# Mutating a minibinder against a Streptomyces HAD-IA family hydrolase

A phenylalanine on a target helix stood out at this site, forming a greasy patch with a nearby leucine amid charged side chains. The target was a Streptomyces HAD-IA family hydrolase, and the binder had 72 residues. All structures and binding effects were computed rather than measured, and may be mistaken.

Target: MRYDLVIFDNDGVLVDSEPISNALLASYLTELGHPTTYAESLRDYMGAAMHRVHDLVAERGGKPLPEDFDAEFNRRVFAAFQQELEPVPGIVDVLEKLTAEGVPYCVASSGGHDRIRVGHLKTGLDEWFEDEWIFSSEDVEKGKPAPDLFLYAADQMGVAPQNCVVIEDSPLGMQAAQAAGMDVFAFTSMIPQDRLEGATAHFSDMGQLLQLLS

Starting binder: MSRRRRRSRSKKARMERRVALMLRAMSKIYSPDEAIEIVDEWLKDGDKGFTREELLIIRDELIKKKKKEKKK

Computed backbone of the complex, before any changes:
């Protein structure tokens, strides 16, 4: 194993949440008078913490988001996760390999702690992750694309950044990993490779990730 | 020293942890009345991530929270 720590993004890497979350974000922003398509949500918000959504909406003008925006969005996501959420195909095989080889791994996500763990509960992934291995944008001042979240995760896990690899699926997450001085393997499931060109490597399924981690 | 995973925890300990995590998440989103209604629908329709035993425990804990809130 070439790395001392594998840092997983959650959404789109562990749980197949990005189609659900981006459809809901697009529809809710549109309902609130900020017309947003699914494609625009993927472009602008995938991989971002909620404060970045507020910031970008504010930069574009119009009505500010309501005070309860985060709470109501979380209600909608929670409801959809109960019915629709699946693990990313093949991810359990990756986790099994890392566990069998004694390779440490953790989660670093722009989602809140409760959103991360609900997703894990609904997909059965909760068995693979102790609470102490879950890191969230809630834990840091600056989320992706700033390096702060990944640096925090590495520090808490006791591994130097140059010995970490980040598994990501978003341009913002890739940028955060690069800013942290970490290698990044980019999952090209939803974002085409030409938007992820700076990654250390690209993969399109978890079987390929298994090869990269060997 | 490699980090140890706690995969050898008993089925009971895992169930208790899963119930606690879901209760925490629901309490931030819903009132006890709303949460009980949702869990009742999960019990009726089936839930993808939770067993019937787990759902009954979640429901019982929500009922306890409702009683405590009324005593305030």
């Amino acid at each position: 194993m070439r790395y001392d720590l594998v840092i997983f993004d959650n959404d789109g890497v562990l749980v197949d949440s990005e189609p659900i979350s981006n459809a809901l974000l697009a529809s809710y922003l549109t309902e609130l008078g900020h017309p947003t398509t699914y494609a625009e949500s993927l472009r602008d918000y995938m991989g971002a913490a909620m404060h970045r959504v507020h910031d970008l909406v504010a930069e574009r003008g119009g009505k500010p988001l309501p005070e309860d925006f985060d709470a109501e969005f979380n209600r909608r996501v929670f409801a959809a996760f109960q019915q629709e959420l699946e693990p990313v195909p093949g991810i359990v095989d990756v986790l099994e390999k890392l566990t069998a080889e004694g390779v440490p791994y953790c989660v670093a996500s722009s989602g809140g702690h409760d959103r991360i763990r609900v997703g894990h509960l609904k997909t059965g992934l909760d068995e693979w992750f102790e609470d102490e291995w879950i890191f969230s944008s809630e834990d840091v001042e600056k989320g992706k694309p700033a390096p702060d979240l990944f640096l925090y995760a590495a520090d808490q896990m006791g591994v130097a950044p140059q010995n970490c690899v980040v598994i990501e699926d978003s341009p913002l997450g890739m940028q955060a990993a690069q800013a942290a001085g970490m290698d990044v393997f980019a999952f090209t499931s939803m974002i085409p490779q030409d938007r992820l060109e700076g990654a250390t490597a690209h993969f399109s399924d978890m079987g390929q990730l298994l090869q990269l981690l060997s | 020293m490699s980090r140890r995973r706690r995969r050898s925890r008993s089925k009971k300990a895992r169930m208790e942890r899963r119930v606690a995590l879901m209760l925490r998440a629901m309490s931030k989103i819903y009132s006890p009345d709303e949460a009980i209604e949702i869990v009742d629908e999960w019990l009726k329709d089936g839930d993808k991530g939770f067993t019937r035993e787990e759902l009954l425990i979640i429901r019982d804990e929500l009922i306890k929270k409702k009683k405590k809130e009324k005593k305030k």

Each mutant was built from and compared with the reference, the best design up to then. All mutations were in the binder; residues numbered above 72 are the target's.

## 1. R14P and F50Y

Helical Arg14 formed salt bridges with target Asp126 and Glu127, while loop residue Phe50 rested against Leu121 and Lys122. The mutant's predicted binding was far weaker. Pro14 lost its contacts, Tyr50 kept only Lys122, and the binder repositioned. Proline may have distorted the first helix.

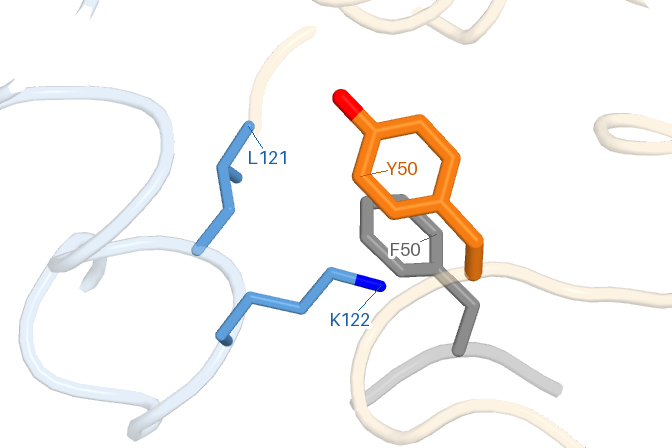
F50Y near target Leu121 and Lys122, with the old side chain gray, the new orange and target residues blue. Here and below, any dashes link polar atoms that lie close in one sampled model; the text counts only contacts that most of the models share.

## 2. R14K and L21F

Arg14 was replaced alongside Leu21, its helix-mate that touched target Leu121. The pair sharply lowered predicted affinity. Lys14 bridged only Glu127, and Phe21 reached Arg117 as well as Leu121. Binder Met22 lost Phe78 and Leu121, suggesting that the ring disrupted neighboring packing.

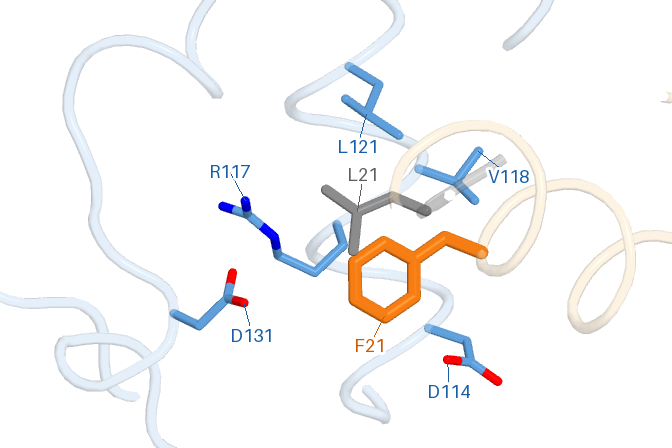
L21F among target Asp114, Arg117, Val118 and Leu121.

## 3. R5Q and K48Y

In the binder's loops, Arg5 hydrogen-bonded to the target's Trp128 backbone, and Lys48 engaged Glu86 and the Leu85 backbone. These mutations rendered the binder less potent in the model. Gln5 made no lasting contact, and Tyr48 lay against Gln82 and Gln83. Binder Asp47 and Phe50 both released Lys122, possibly loosening their loop's hold.

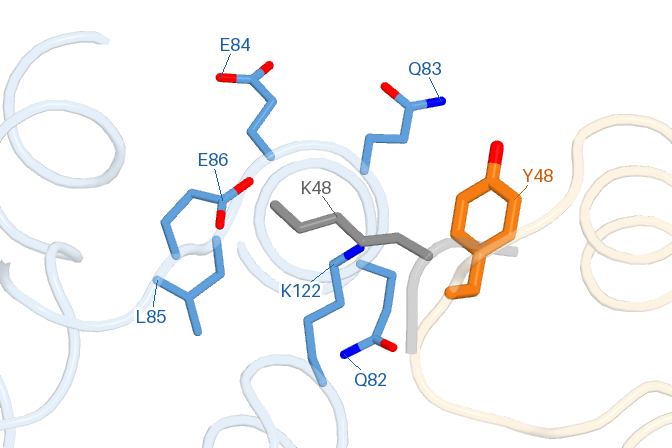
K48Y near target Gln82, Gln83, Leu85 and Glu86.

## 4. R14V and R24Q

Both first-helix arginines formed salt bridges: Arg14 with target Asp126 and Glu127, Arg24 with Asp114. Replacing them was roughly a non-event for predicted binding, and the reference stood. Val14 lost contact, and Gln24 merely grazed Asp114 and Arg117. The bridges seemed dispensable, though binder Arg6 may have compensated through new contacts with Glu127, Trp128 and Trp133.

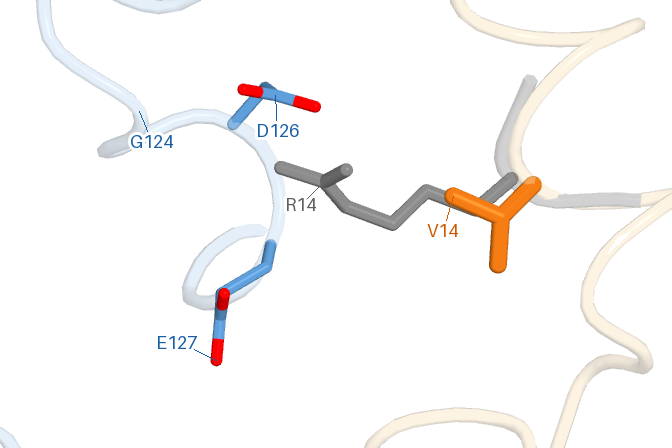
R14V near target Asp126 and Glu127.

## 5. R14F and A25Q

Arg14 faced the target's acidic pair, and Ala25, further along the helix, sat against Asp114. For computed binding, the combination was highly detrimental. No reliable complex emerged, so contacts could not explain the loss; glutamine may have been too large for alanine's place.

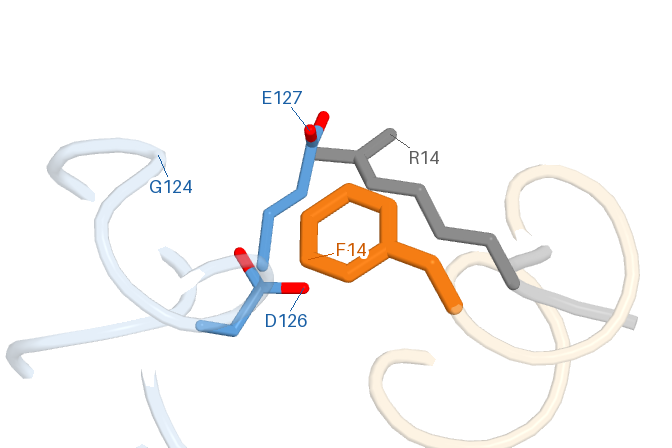
R14F overlaid on the reference pose, near target Asp126 and Glu127.

## 6. R5E and F50Y

Arg5 bonded to the target's Trp128 backbone, and Phe50 covered Leu121 and Lys122. Predicted binding was weaker than the reference's. Glu5 found no partner, Tyr50 only brushed Gln82 and Leu121, and the binder moved. As in mutant 1, binder Met22 lost Leu121, hinting that tyrosine's hydroxyl suited this greasy patch poorly.

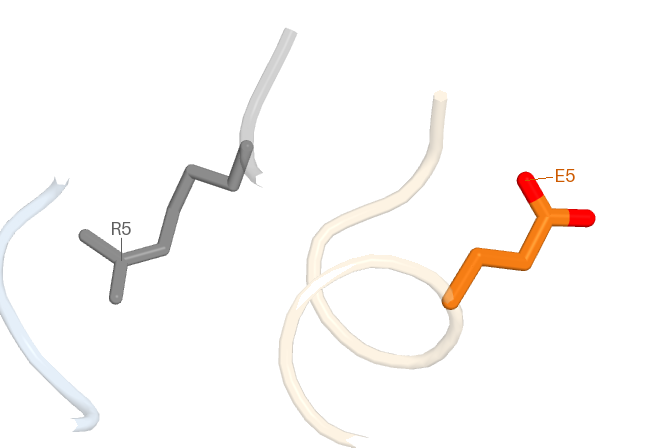
R5E with the old binder overlaid on the new pose and no target residue close enough to draw.

## 7. R6H and W42T

Loop residue Arg6 had no stable partner, whereas Trp42, in the second helix, lay against target Phe78 and Gln82. The mutations lowered predicted affinity. His6 remained unengaged, and Thr42 hydrogen-bonded to Gln83, probably a poor exchange for a broad aromatic surface.

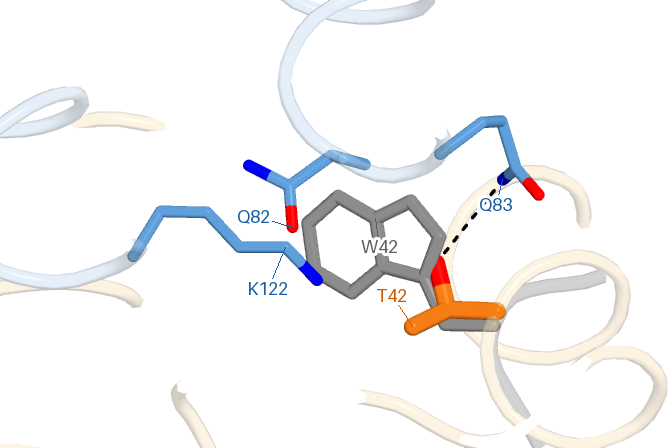
W42T near target Gln82, Gln83 and Lys122, with the old binder overlaid on the new pose.

## 8. R4K and D47H

Of these loop residues, Arg4 lacked a stable contact and Asp47 formed a salt bridge with target Lys122. The pair rendered the binder more potent in the model and entered the reference. Lys4 stayed free, while His47 leaned against Lys122 and hydrogen-bonded to Gln82. Linking both target helices plausibly helped, although neither mutation was tested alone.

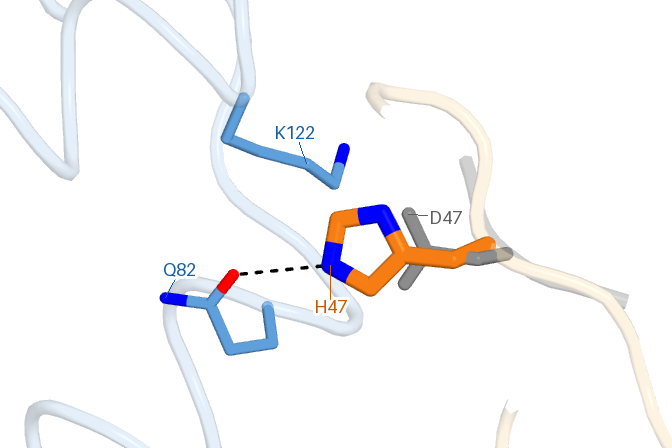
D47H beside target Gln82 and Lys122.

## 9. I29L and W42T

Ile29, ending the first helix, touched target Arg75 and Phe78, while Trp42 touched Phe78 and Gln82. The result was a large loss for predicted binding. Leu29 kept Phe78 and a backbone hydrogen bond to Arg75 but stopped packing against that arginine. Thr42 made only glancing contacts, and binder His47 lost Gln82. Thinner hydrophobic coverage was the likely cause.

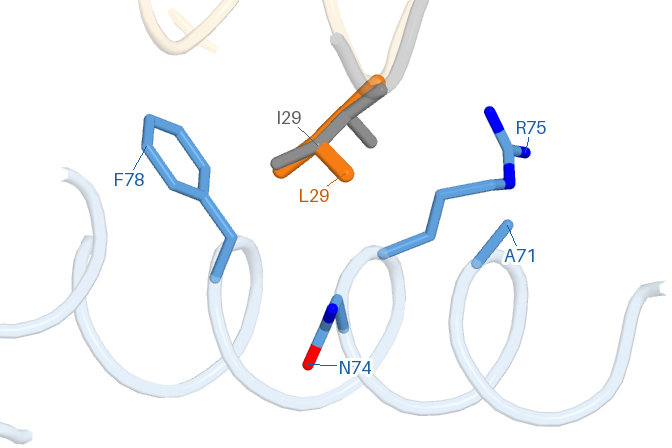
I29L beside target Arg75 and Phe78.

## 10. M22N and K28T

In the first helix, Met22 touched target Phe78, and Lys28 formed a salt bridge with Asp114. For modelled binding, the mutations were severely detrimental. The complex could not be placed reliably. Asparagine may have covered Phe78 poorly, and both replacements generally disfavor helices.

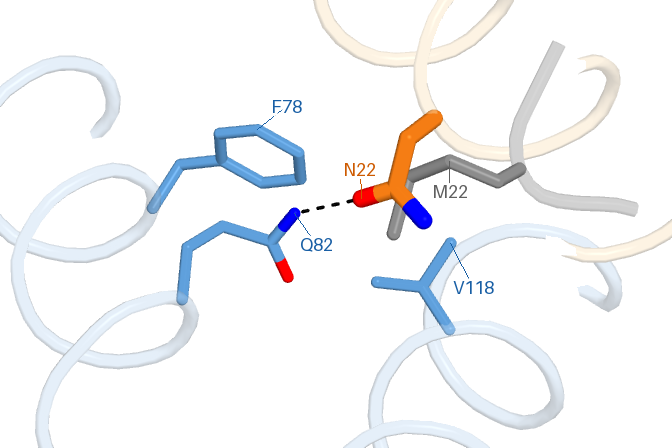
M22N near target Phe78, Gln82 and Val118.

## 11. K28H and K48D

Helical Lys28 paired with target Asp114, and loop residue Lys48 with Glu86. This mutant's predicted binding was stronger, making it the reference. His28 hydrogen-bonded to Asp114, while Asp48 formed a salt bridge with Lys122 despite lying near the like-charged Glu86. The loop thus regained an acidic partner for Lys122, a possible source of the gain.

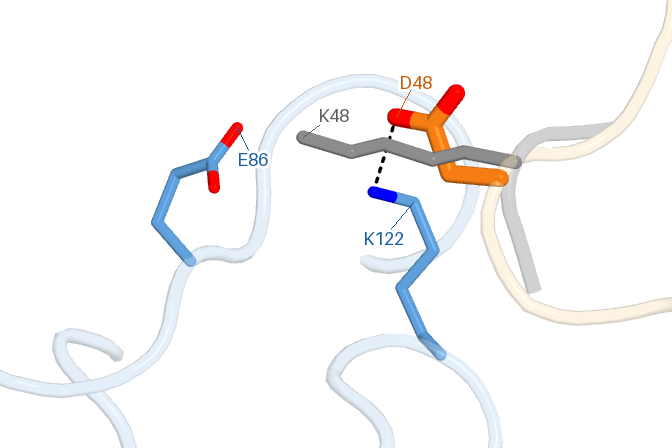
K48D near target Glu86 and Lys122.

## 12. M26Q and I29Q

Late in the first helix, Met26 skimmed target Phe78, and Ile29 rested against Phe78 and Arg75. The mutations greatly lowered predicted affinity. No dependable binding arrangement was found, consistent with polar amides being poor partners for a phenyl ring.

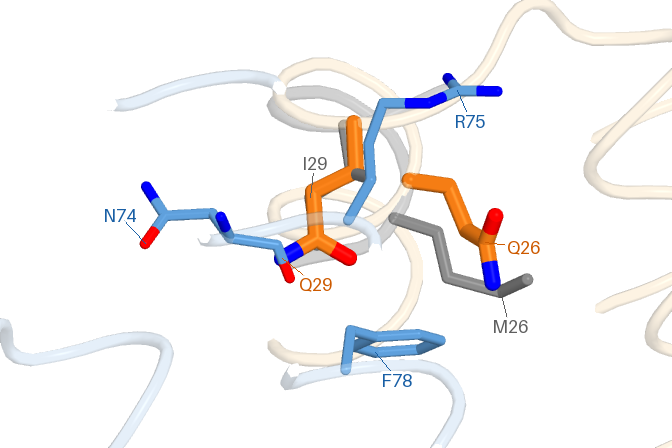
I29Q and M26Q overlaid on the reference pose, near target Arg75 and Phe78.

## 13. R6L and E34M

Arg6 now touched target Glu130 and Trp133, and Glu34, in the second helix, formed a salt bridge with Arg75. The pair rendered the binder far less potent in the model. Leu6 spread across Glu127 through Glu130, but Met34 found no partner, and binder Ile29 lost its backbone bond to Arg75. A weakened hold on that arginine probably contributed.

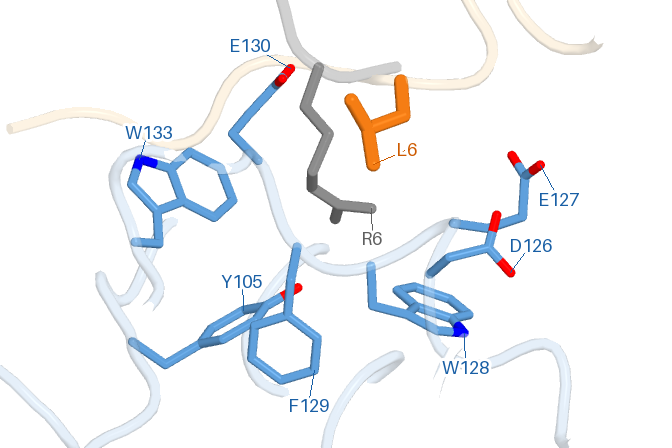
R6L beside target Glu127, Trp128, Phe129, Glu130 and Trp133.

## 14. R3K and R6G

In the N-terminal tail, Arg3 hydrogen-bonded to the target's Thr99 backbone, and Arg6 touched Glu130 and Trp133. Predicted binding neither clearly gained nor lost, so the reference stayed. Neither replacement held a contact, suggesting that these tail interactions contributed little.

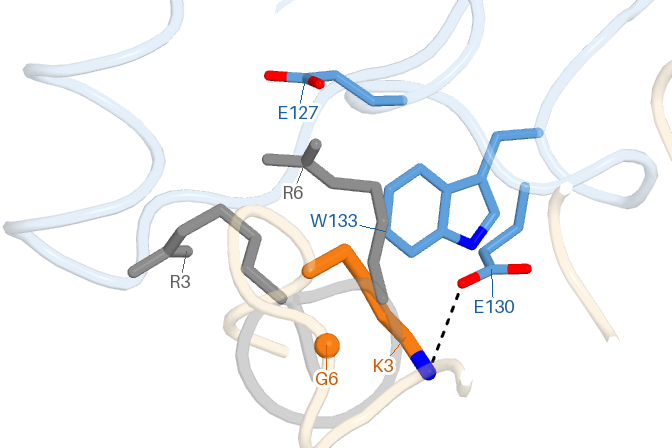
R3K and R6G near target Glu127, Glu130 and Trp133, with the old binder overlaid on the new pose.

## 15. E34K and H47F

Glu34 paired with target Arg75, and His47 engaged Gln82 and Lys122. For computed binding, the mutations were detrimental. Lys34 made no contact, and Phe47 touched Gln82 without a hydrogen bond. Ile29 again lost its bond to Arg75, supporting a role for the acid at position 34.

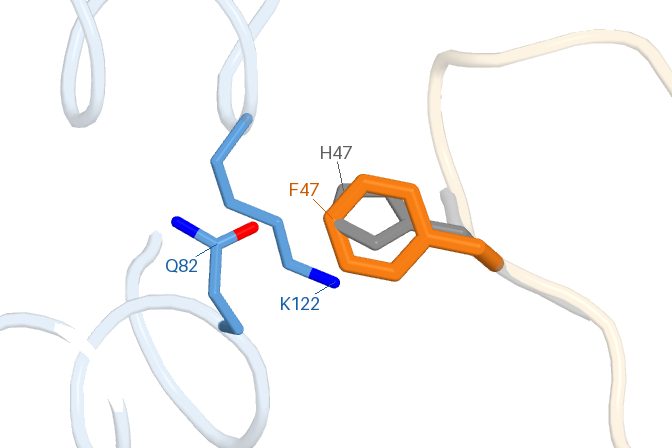
H47F near target Gln82 and Lys122.

## 16. L21Y and A25S

Mid-helix Leu21 lay against target Arg117 and Leu121, and Ala25 against Asp114. Predicted binding was much weaker than the reference's. Tyr21 added contact with Asp114 and a hydrogen bond to Asp131; Ser25 touched Phe78 and bonded to the Asp114 backbone. However, the binder shifted and His28 lost its Asp114 hydrogen bond, so the larger residues may have unseated the helix.

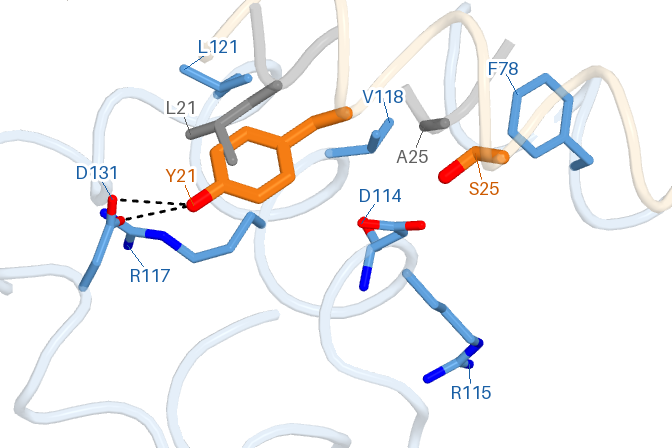
L21Y and A25S among target Phe78, Asp114, Arg117, Leu121 and Asp131.

## 17. S8Y and G49A

In the binder's loops, Ser8 had no stable partner, and Gly49 only grazed target Leu121 and Lys122. The mutations raised predicted affinity and were kept. Tyr8 stayed unengaged, while Ala49 nestled against Lys122. Binder Lys4 also reached Pro104, and Arg7 reached Glu130. Either the added methyl or the rearranged tail could have helped.

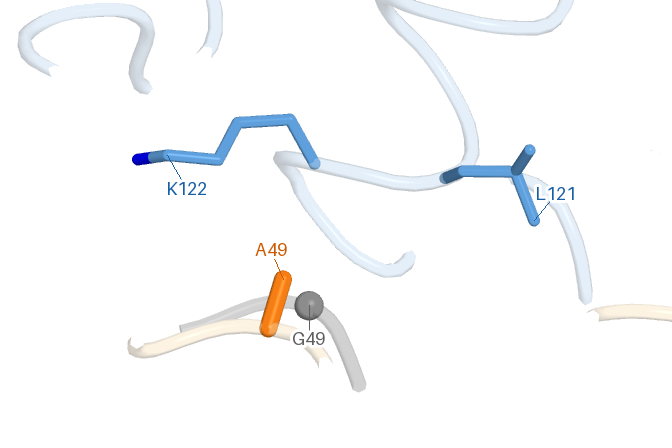
G49A beside target Leu121 and Lys122.

## The final design and the target's preferences

Mutant 17 was the best overall, carrying R4K, S8Y, K28H, D47H, K48D and G49A. Its complex was confidently modelled, and its predicted binding far exceeded the starting binder's.

Final binder: MSRKRRRYRSKKARMERRVALMLRAMSHIYSPDEAIEIVDEWLKDGHDAFTREELLIIRDELIKKKKKEKKK

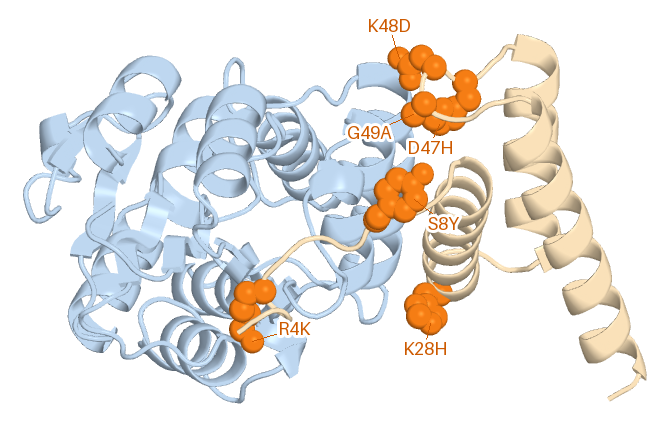
The final complex, with the target pale blue, the binder pale orange and side chains differing from the start as orange spheres.

Because mutations came in pairs, individual preferences remain inferences. The predictions favored hydrophobic coverage of target Phe78 and Leu121 by binder Leu21, Met22, Met26, Ile29, Tyr30, Trp42 and Phe50. Around that core, they favored small Ala25 and hydrogen-bonding His28 at target Asp114, acidic Glu34 at Arg75, and His47, Asp48 and Ala49 around Gln82 and Lys122. Binder arginines complemented the target's acidic stretch from Asp126 to Glu132, although those at positions 3, 6, 14 and 24 were replaceable in certain combinations.

The predictions argued against polar residues at binder positions 22, 26, 29 and 42, aromatic rings at 21, larger residues at 25, tyrosine at 50, and removing the acid at 34. New hydrogen bonds did not appear to repay a disturbed hydrophobic core.